# Swapping side chains on a minibinder for phosphohistidine phosphatase

The target is phosphohistidine phosphatase from Planctomycetota.

Target sequence: MPQHSIELLLLRHAKSSWADEGMADHDRPLNARGIAAASRMGRLCRELDRVPDRILTSDACRTRETVAGLTETSGFEGSTTTTRMLYLASPESILETVRELGGDARRLLVVAHNPGMEGLMSRLASTPIHCPTATLSIFRITEAGTMTWSDWSGEDATHLGTWRPRELPPPAAD

Starting binder: MSISDIYSRDLIFQKRYAEREIAELIRIRDSKGYIKNKKFNEALRAMDRYIDDLDEILEKNEDYD

Computed backbone of the complex, before any changes:
């Protein structure tokens, strides 16, 4: 990676199940399509040579399961922090969490929920981004003087791309 | 404009409206710290369910973006 360059990866959790009407929202797991999508997005990170070195995730079941599927297929070897700060978080709360918990990660993945995730992706890209489940957006932080995430104002990001599982080809054979 | 197009535009409008309402609820939560009110959390869940249902309908009616 270029010296002084850090990257932010934003991911909305994969599709969750509504099968159990009595289940608390925090506890809802991924459905089968969501499990497959989480796995596919992990392989995408490897295909793009954009495997994160730190993950911040909401403590909801669906975000944790998205992380599990992604880490299984991406080759991720970094740290994962689970926090209630990201549960149904606003764009501002996601940024605050990034500044508080991102540390010195060179490539930080955040897994959280809409509408905050869609709002933050669109804000950083300076254009509306449609963010269905398992949508991944990648940004390079170009702000002068940003050495760690605690230094980042939330401005001056370069949008590198947005990917959605239904738009991806099948993964290449290993 | 077809009837299918009008239907889809109405659903997109409803989704955007719900997203604004959720954002306002989240803003209130954040401005007051952590809200542990059961009814407040139930309201957030219902709104998230509504958005998820609308996304499913829109996905079914159009190619996934």
């Amino acid at each position: 990676m270029p010296q002084h360059s850090i990257e932010l990866l934003l991911l909305r959790h994969a599709k969750s199940s509504w099968a159990d009407e009595g289940m608390a929202d925090h506890d809802r797991p991924l459905n089968a399509r969501g499990i497959a999508a989480a796995s596919r997005m992990g392989r995408l990170c490897r295909e793009l040579d954009r495997v994160p070195d730190r993950i911040l995730t909401s403590d909801a079941c669906r975000t944790r399961e998205t992380v599990a599927g992604l880490t299984e297929t991406s080759g991720f070897e970094g740290s994962t922090t689970t926090t209630r700060m990201l549960y149904l978080a606003s764009p501002e709360s996601i940024l605050e969490t990034v500044r508080e918990l991102g540390g010195d990660a060179r490539r930080l993945l955040v897994v959280a929920h809409n509408p905050g995730m869609e709002g933050l992706m669109s804000r950083l890209a300076s254009t509306p981004i449609h963010c269905p489940t398992a949508t991944l957006s990648i940004f390079r932080i170009t702000e002068a003087g940003t050495m760690t995430w605690s230094d980042w104002s939330g401005e001056d990001a370069t949008h590198l791309g947005t990917w959605r599982p239904r738009e991806l080809p099948p993964p290449a054979a290993d | 404009m077809s009837i299918s197009d009008i239907y889809s535009r109405d659903l997109i409008f409803q989704k955007r409206y719900a997203e604004r309402e959720i954002a306002e609820l989240i803003r209130i939560r954040d401005s007051k710290g952590y809200i542990k009110n059961k009814k407040f959390n139930e309201a957030l869940r219902a709104m998230d369910r509504y958005i998820d249902d609308l996304d499913e309908i829109l996905e079914k009616n159009e190619d996934y973006d």

Every structure and binding outcome here is a computed prediction, with no measured affinity behind it.

## 1. Positions 19 and 35

The first mutant, E to F at position 19 and I to W at position 35, is predicted to boost binding. The starting binder has no reliable placement on the target. Now F19, in helix 1, rests against target N114, P115 and E118, while loop residue W35 lies against target R84. Aromatic rings suit proline and arginine surfaces, though either swap could be responsible. This becomes the current lead.

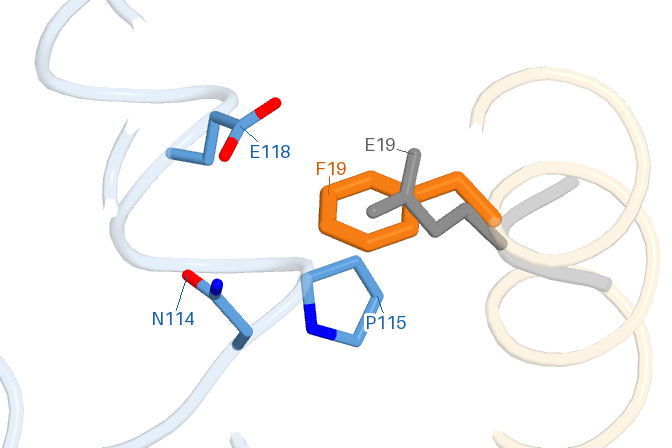
E to F at position 19 near target N114, P115 and E118, with the old side chain gray, the new one orange and target residues blue. In every panel, a dashed line is a polar contact in that particular model; the text goes by what most predictions agree on, which may be fewer bonds.

## 2. Positions 17 and 49

Y to A at position 17 plus R to K at position 49 gives a predicted gain. Neither residue at 17 holds a steady target contact. In helix 2, K49 keeps arginine's packing against target W18 but drops its salt bridge to target E21. Binder D48 also gains contact with W18, and binder D63 loses its bridge to target R166. The contacts offer no clear explanation, but both swaps carry forward.

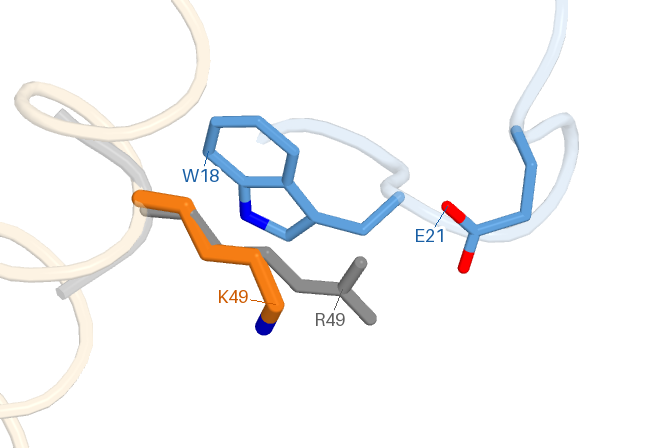
R to K at position 49, with target W18 and E21.

## 3. Position 26

With I to F at position 26, predicted binding is reduced. Isoleucine in helix 1 nestles against target L88 and P115, whereas phenylalanine finds no steady partner, and binder F19 slips off target N114 and E118. The rigid ring may fit this hydrophobic patch poorly. I26 stays.

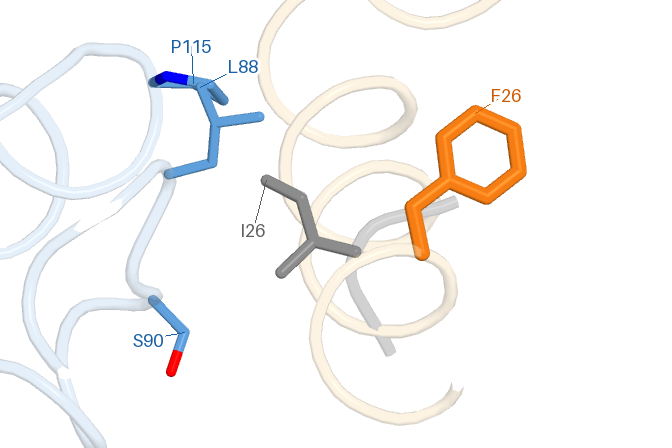
I to F at position 26, with target L88, S90 and P115.

## 4. Position 45

R to Y at position 45 is predicted to diminish binding. Both side chains lie against target W18 and D25, but arginine also hydrogen-bonds to the backbone of target D20 and M23. Losing those bonds probably outweighs removing a positive charge near target R28 and restoring the bridge from binder D63 to target R166. R45 stays.

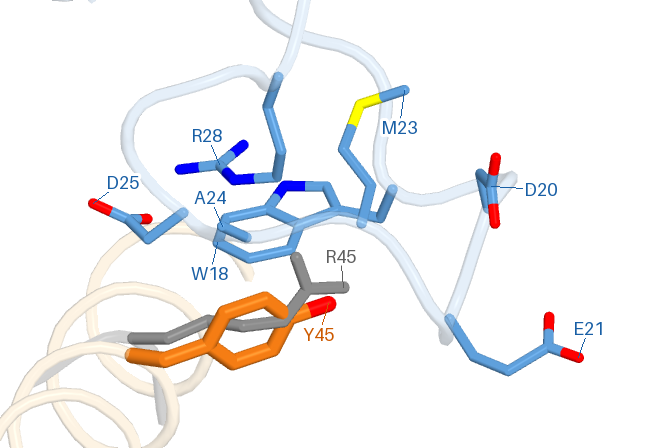
R to Y at position 45, with target W18, D20, M23, D25 and R28.

## 5. Positions 48 and 55

Combining D to T at position 48 with D to F at position 55 produces a large predicted loss, leaving no trustworthy pose. In the current lead, D48 bridges to target R28 and R62, touches W18 and sits near the like-charged D25. Binder D55 bridges to target R12 and touches H130 and P132, close to the acidic E118. Two helix 2 charges vanish together, so this rejected mutant cannot separate their effects.

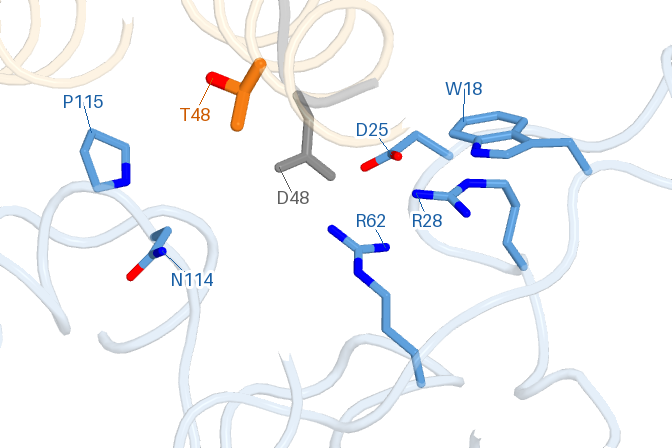
D to T at position 48, with target W18, D25, R28 and R62.

## 6. Positions 26 and 30

Predicted affinity is lower for I to F at position 26 with D to N at position 30. This time F26 does reach target L88 and P115, so lost contact cannot be the whole story at 26. N30 gives up aspartate's faint touch on target S93. New contacts from binder R45 to target E21 and binder E59 to the target R166 backbone do not rescue it. Neither swap is kept.

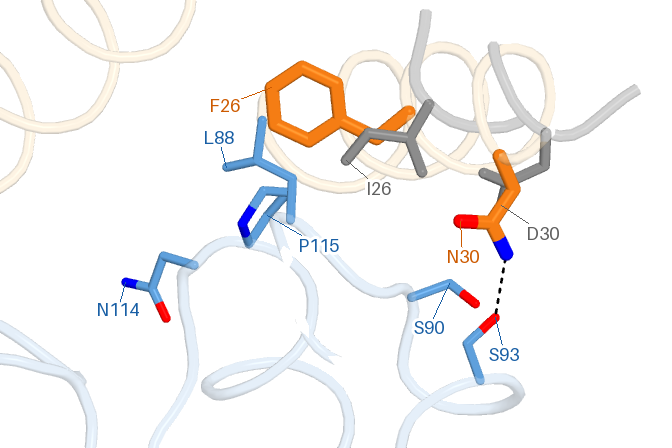
I to F at position 26 and D to N at position 30, with target L88, S93 and P115.

## 7. Position 29

The mutant with R to L at position 29 is predicted to bind far more weakly, and cannot be placed reliably. From helix 1, R29 hydrogen-bonds to the backbone of target Y87 and L88. Leucine's side chain has no donors, so it likely removes an anchor. R29 stays.

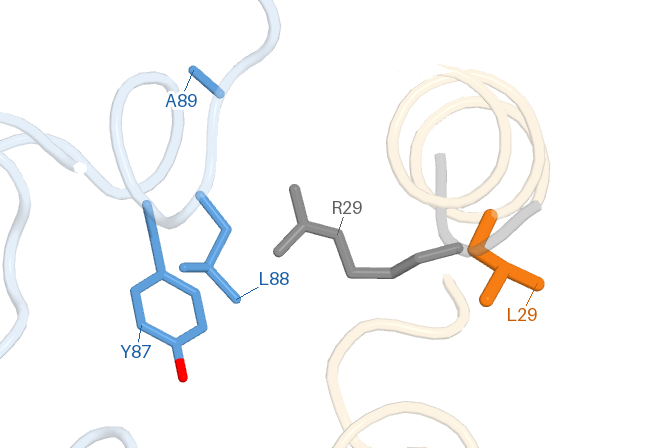
R to L at position 29, with target Y87, L88 and A89.

## 8. Position 15

K to M at position 15 is predicted to diminish binding sharply, with no dependable pose. Binder K15, in helix 1, forms a salt bridge with target E118 and a hydrogen bond to target H130. Methionine has similar reach but no amino group, suggesting that the polar tip matters. The lysine is retained.

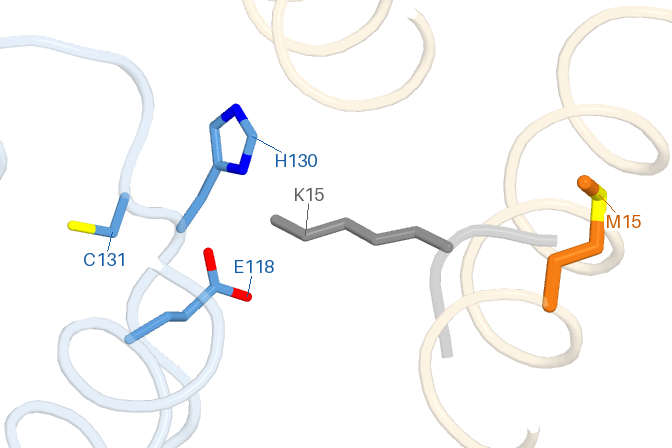
K to M at position 15, laid onto the earlier design's pose, with target E118 and H130.

## 9. Position 35

After W to Q at position 35, predicted binding is greatly reduced and the placement becomes uncertain. Tryptophan offers target R84 a broad, electron-rich face, a classic partner for arginine. A small, flexible amide presumably cannot replace it, and W35 stays.

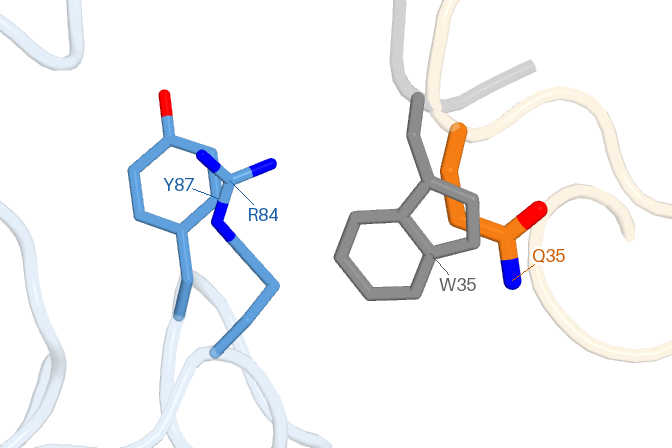
W to Q at position 35, with target R84 and Y87.

## 10. Position 35

W to F at position 35 gives a predicted loss. The smaller ring makes no steady contact with target R84, and binder D52 stops touching target K15. The loss is milder than with glutamine, so aromatic character seems useful, but tryptophan's size apparently counts too. The current lead stands.

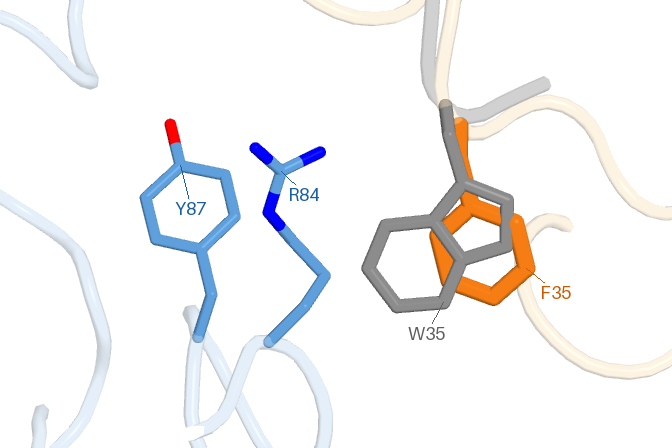
W to F at position 35, with target R84 and Y87.

## 11. Position 55

For D to W at position 55, predicted affinity is much lower, and no convincing pose emerges. The swap removes the salt bridge to target R12 and puts a bulky ring where aspartate meets target H130 and P132. Lost charge or crowding could explain both aromatic mutants at this position. D55 stays.

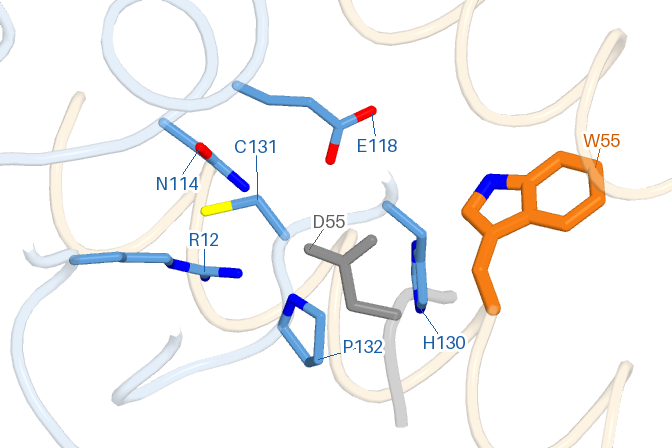
D to W at position 55, laid onto the earlier design's pose, with target R12, H130 and P132.

## 12. Position 22

I to M at position 22 is predicted to boost binding. Both residues sit in helix 1 against target P115, so the contacts alone do not explain the gain. Unbranched, flexible methionine may settle more closely around the proline. This mutant becomes the current lead.

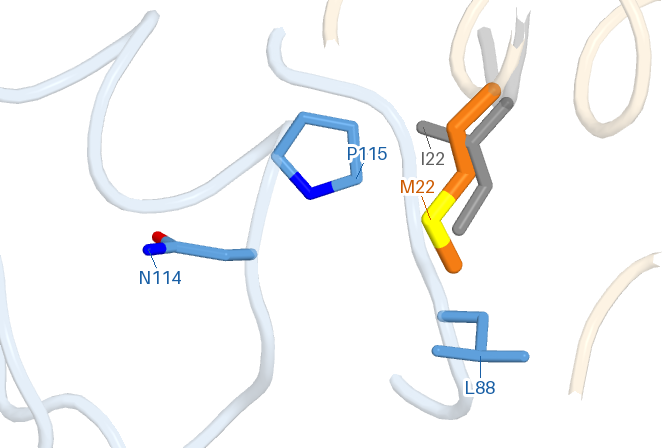
I to M at position 22, with target L88, N114 and P115.

## 13. Positions 52 and 59

A large predicted loss follows D to L at position 52 with E to Q at position 59, and the pose is no longer credible. Binder D52 bridges to target R12 and K15 and hydrogen-bonds to W18, none of which leucine can do. Binder E59 lies against target P132 and R166. Removing two acids from helix 2 probably mismatches this basic surface, though their shares are unknown. Both acids stay.

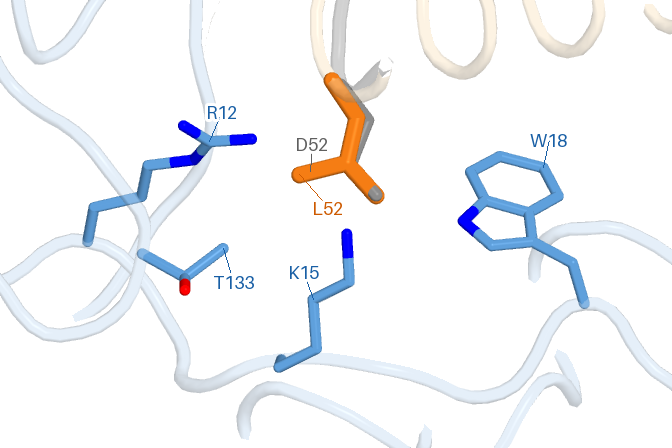
D to L at position 52, laid onto the earlier design's pose, with target R12, K15 and W18.

## 14. Positions 19 and 49

With F to M at position 19 and K to F at position 49, predicted binding is unchanged. M19 still covers target N114, P115 and E118, and F49 still meets target W18. Both sites may mainly need nonpolar surface, although opposing effects could cancel. Neither swap carries forward.

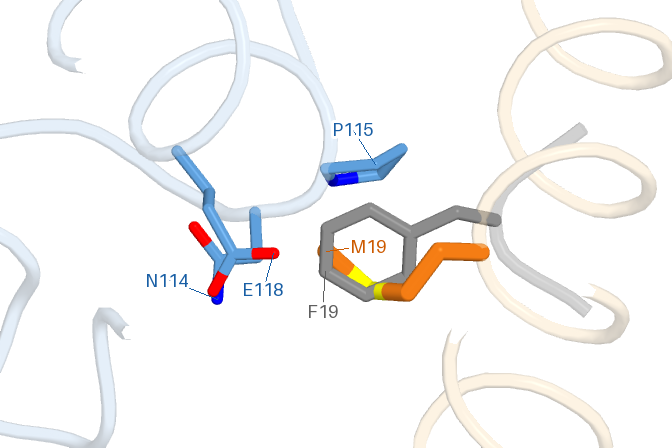
F to M at position 19, with target N114, P115 and E118.

## 15. Position 59

The mutant carrying E to I at position 59 is predicted to bind more weakly. The binder adopts a different pose, with I59 against target H130, P132 and R164, where glutamate met P132 and R166. An acid plausibly suits these arginines better, but the shift complicates the comparison. E59 stays.

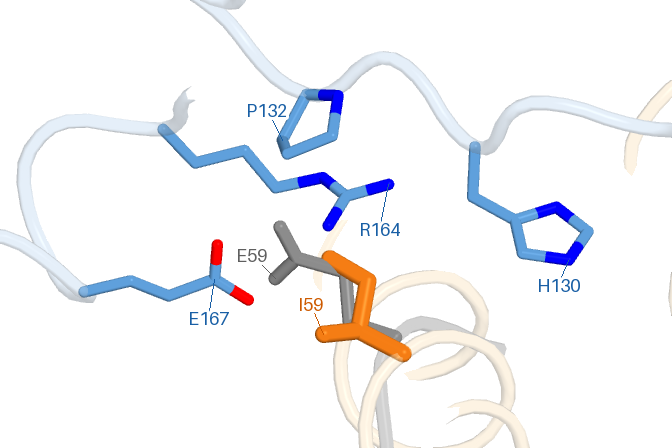
E to I at position 59, with the old binder laid onto the new pose near target H130, P132 and R164.

## 16. Position 48

With D to T at position 48 alone, predicted binding is improved. Threonine keeps the contact with target W18 and gives up salt bridges to target R28 and R62, but it also removes a negative charge beside target D25, which may be the benefit. Binder M22 now reaches target L88, and binder R45 bonds to the target E21 backbone. Bridges from binder K15 to target E118 and binder D52 to target K15 drop out.

This is the new current lead. In hindsight, the swap at 55 is the likelier cause of mutant 5's loss.

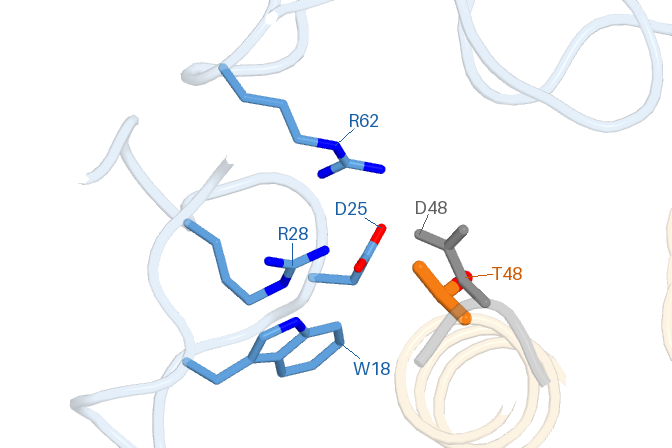
D to T at position 48, with target W18, D25, R28 and R62.

## 17. Position 45

R to K at position 45 leaves predicted affinity about level. Lysine still lies against target W18 and D25 and bonds to the backbone of target E21 and M23, losing only the bond to D20. Unlike tyrosine, it preserves a flexible, positive donor, which seems sufficient. R45 is retained.

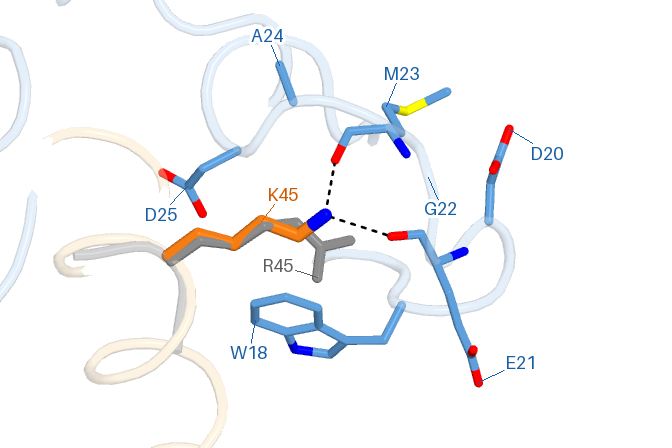
R to K at position 45, with target W18, D20, E21, M23 and D25.

## 18. Positions 45 and 62

Pairing R to K at position 45 with E to D at position 62 makes no appreciable difference to predicted binding. K45 repeats its previous contacts, and neither acid at binder loop position 62 steadily engages the target. The current lead is kept.

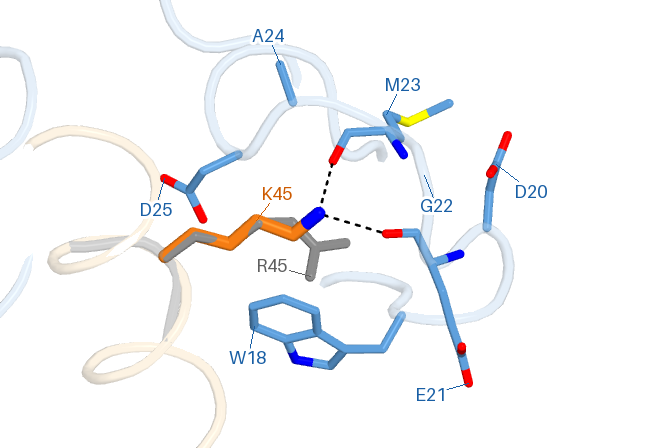
R to K at position 45, with target W18, E21, M23 and D25.

## 19. Position 23

For A to L at position 23, predicted binding is essentially unchanged. Alanine in helix 1 only grazes target P115, while leucine packs against it and target S90. Bridges return from binder K15 to target E118 and binder D55 to target R12, but binder R45 loses its bond to target E21 and sits near the like-charged R28. These changes may offset one another, and A23 stays.

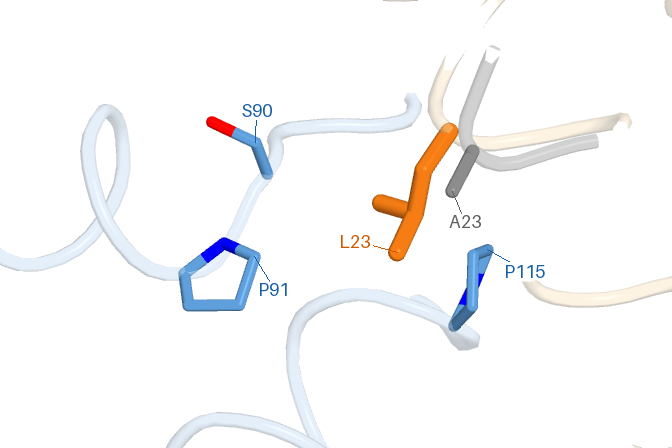
A to L at position 23, with target S90 and P115.

## What the predictions favor

Mutant 16 is the best overall. It carries A17, F19, M22, W35, T48 and K49, has a confidently modelled interface, and is predicted to bind far more tightly than the start.

Final binder: MSISDIYSRDLIFQKRAAFREMAELIRIRDSKGYWKNKKFNEALRAMTKYIDDLDEILEKNEDYD

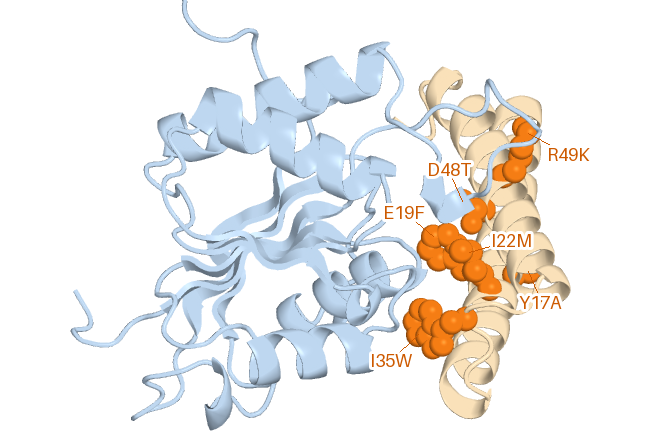
The final complex, with the target pale blue, the binder pale orange and side chains that differ from the start as orange spheres.

On helix 1, the predictions favor nonpolar side chains around target L88 and P115: F or possibly M at 19, M at 22 and I at 26, joined by L44 from helix 2. Binder R29 supplies hydrogen bonds to the backbone of target Y87 and L88, and the loop needs W35's large ring against target R84.

Around target W18, they favor R or K at 45 to bond to the loop backbone, neutral T at 48, and a packing side chain such as K at 49. Further along helix 2, acids match a basic surface: binder D52 pairs with target R12, binder E56 with target K15, and binder E59 with target K15 and R166.

The predictions argue against F at 26, Y at 45, smaller residues at 35, and hydrophobic replacements at 29 and 59. The same goes for binder K15 and D55, even though their salt bridges come and go between models. Stripping the acids from 52 and 59 together is also best avoided.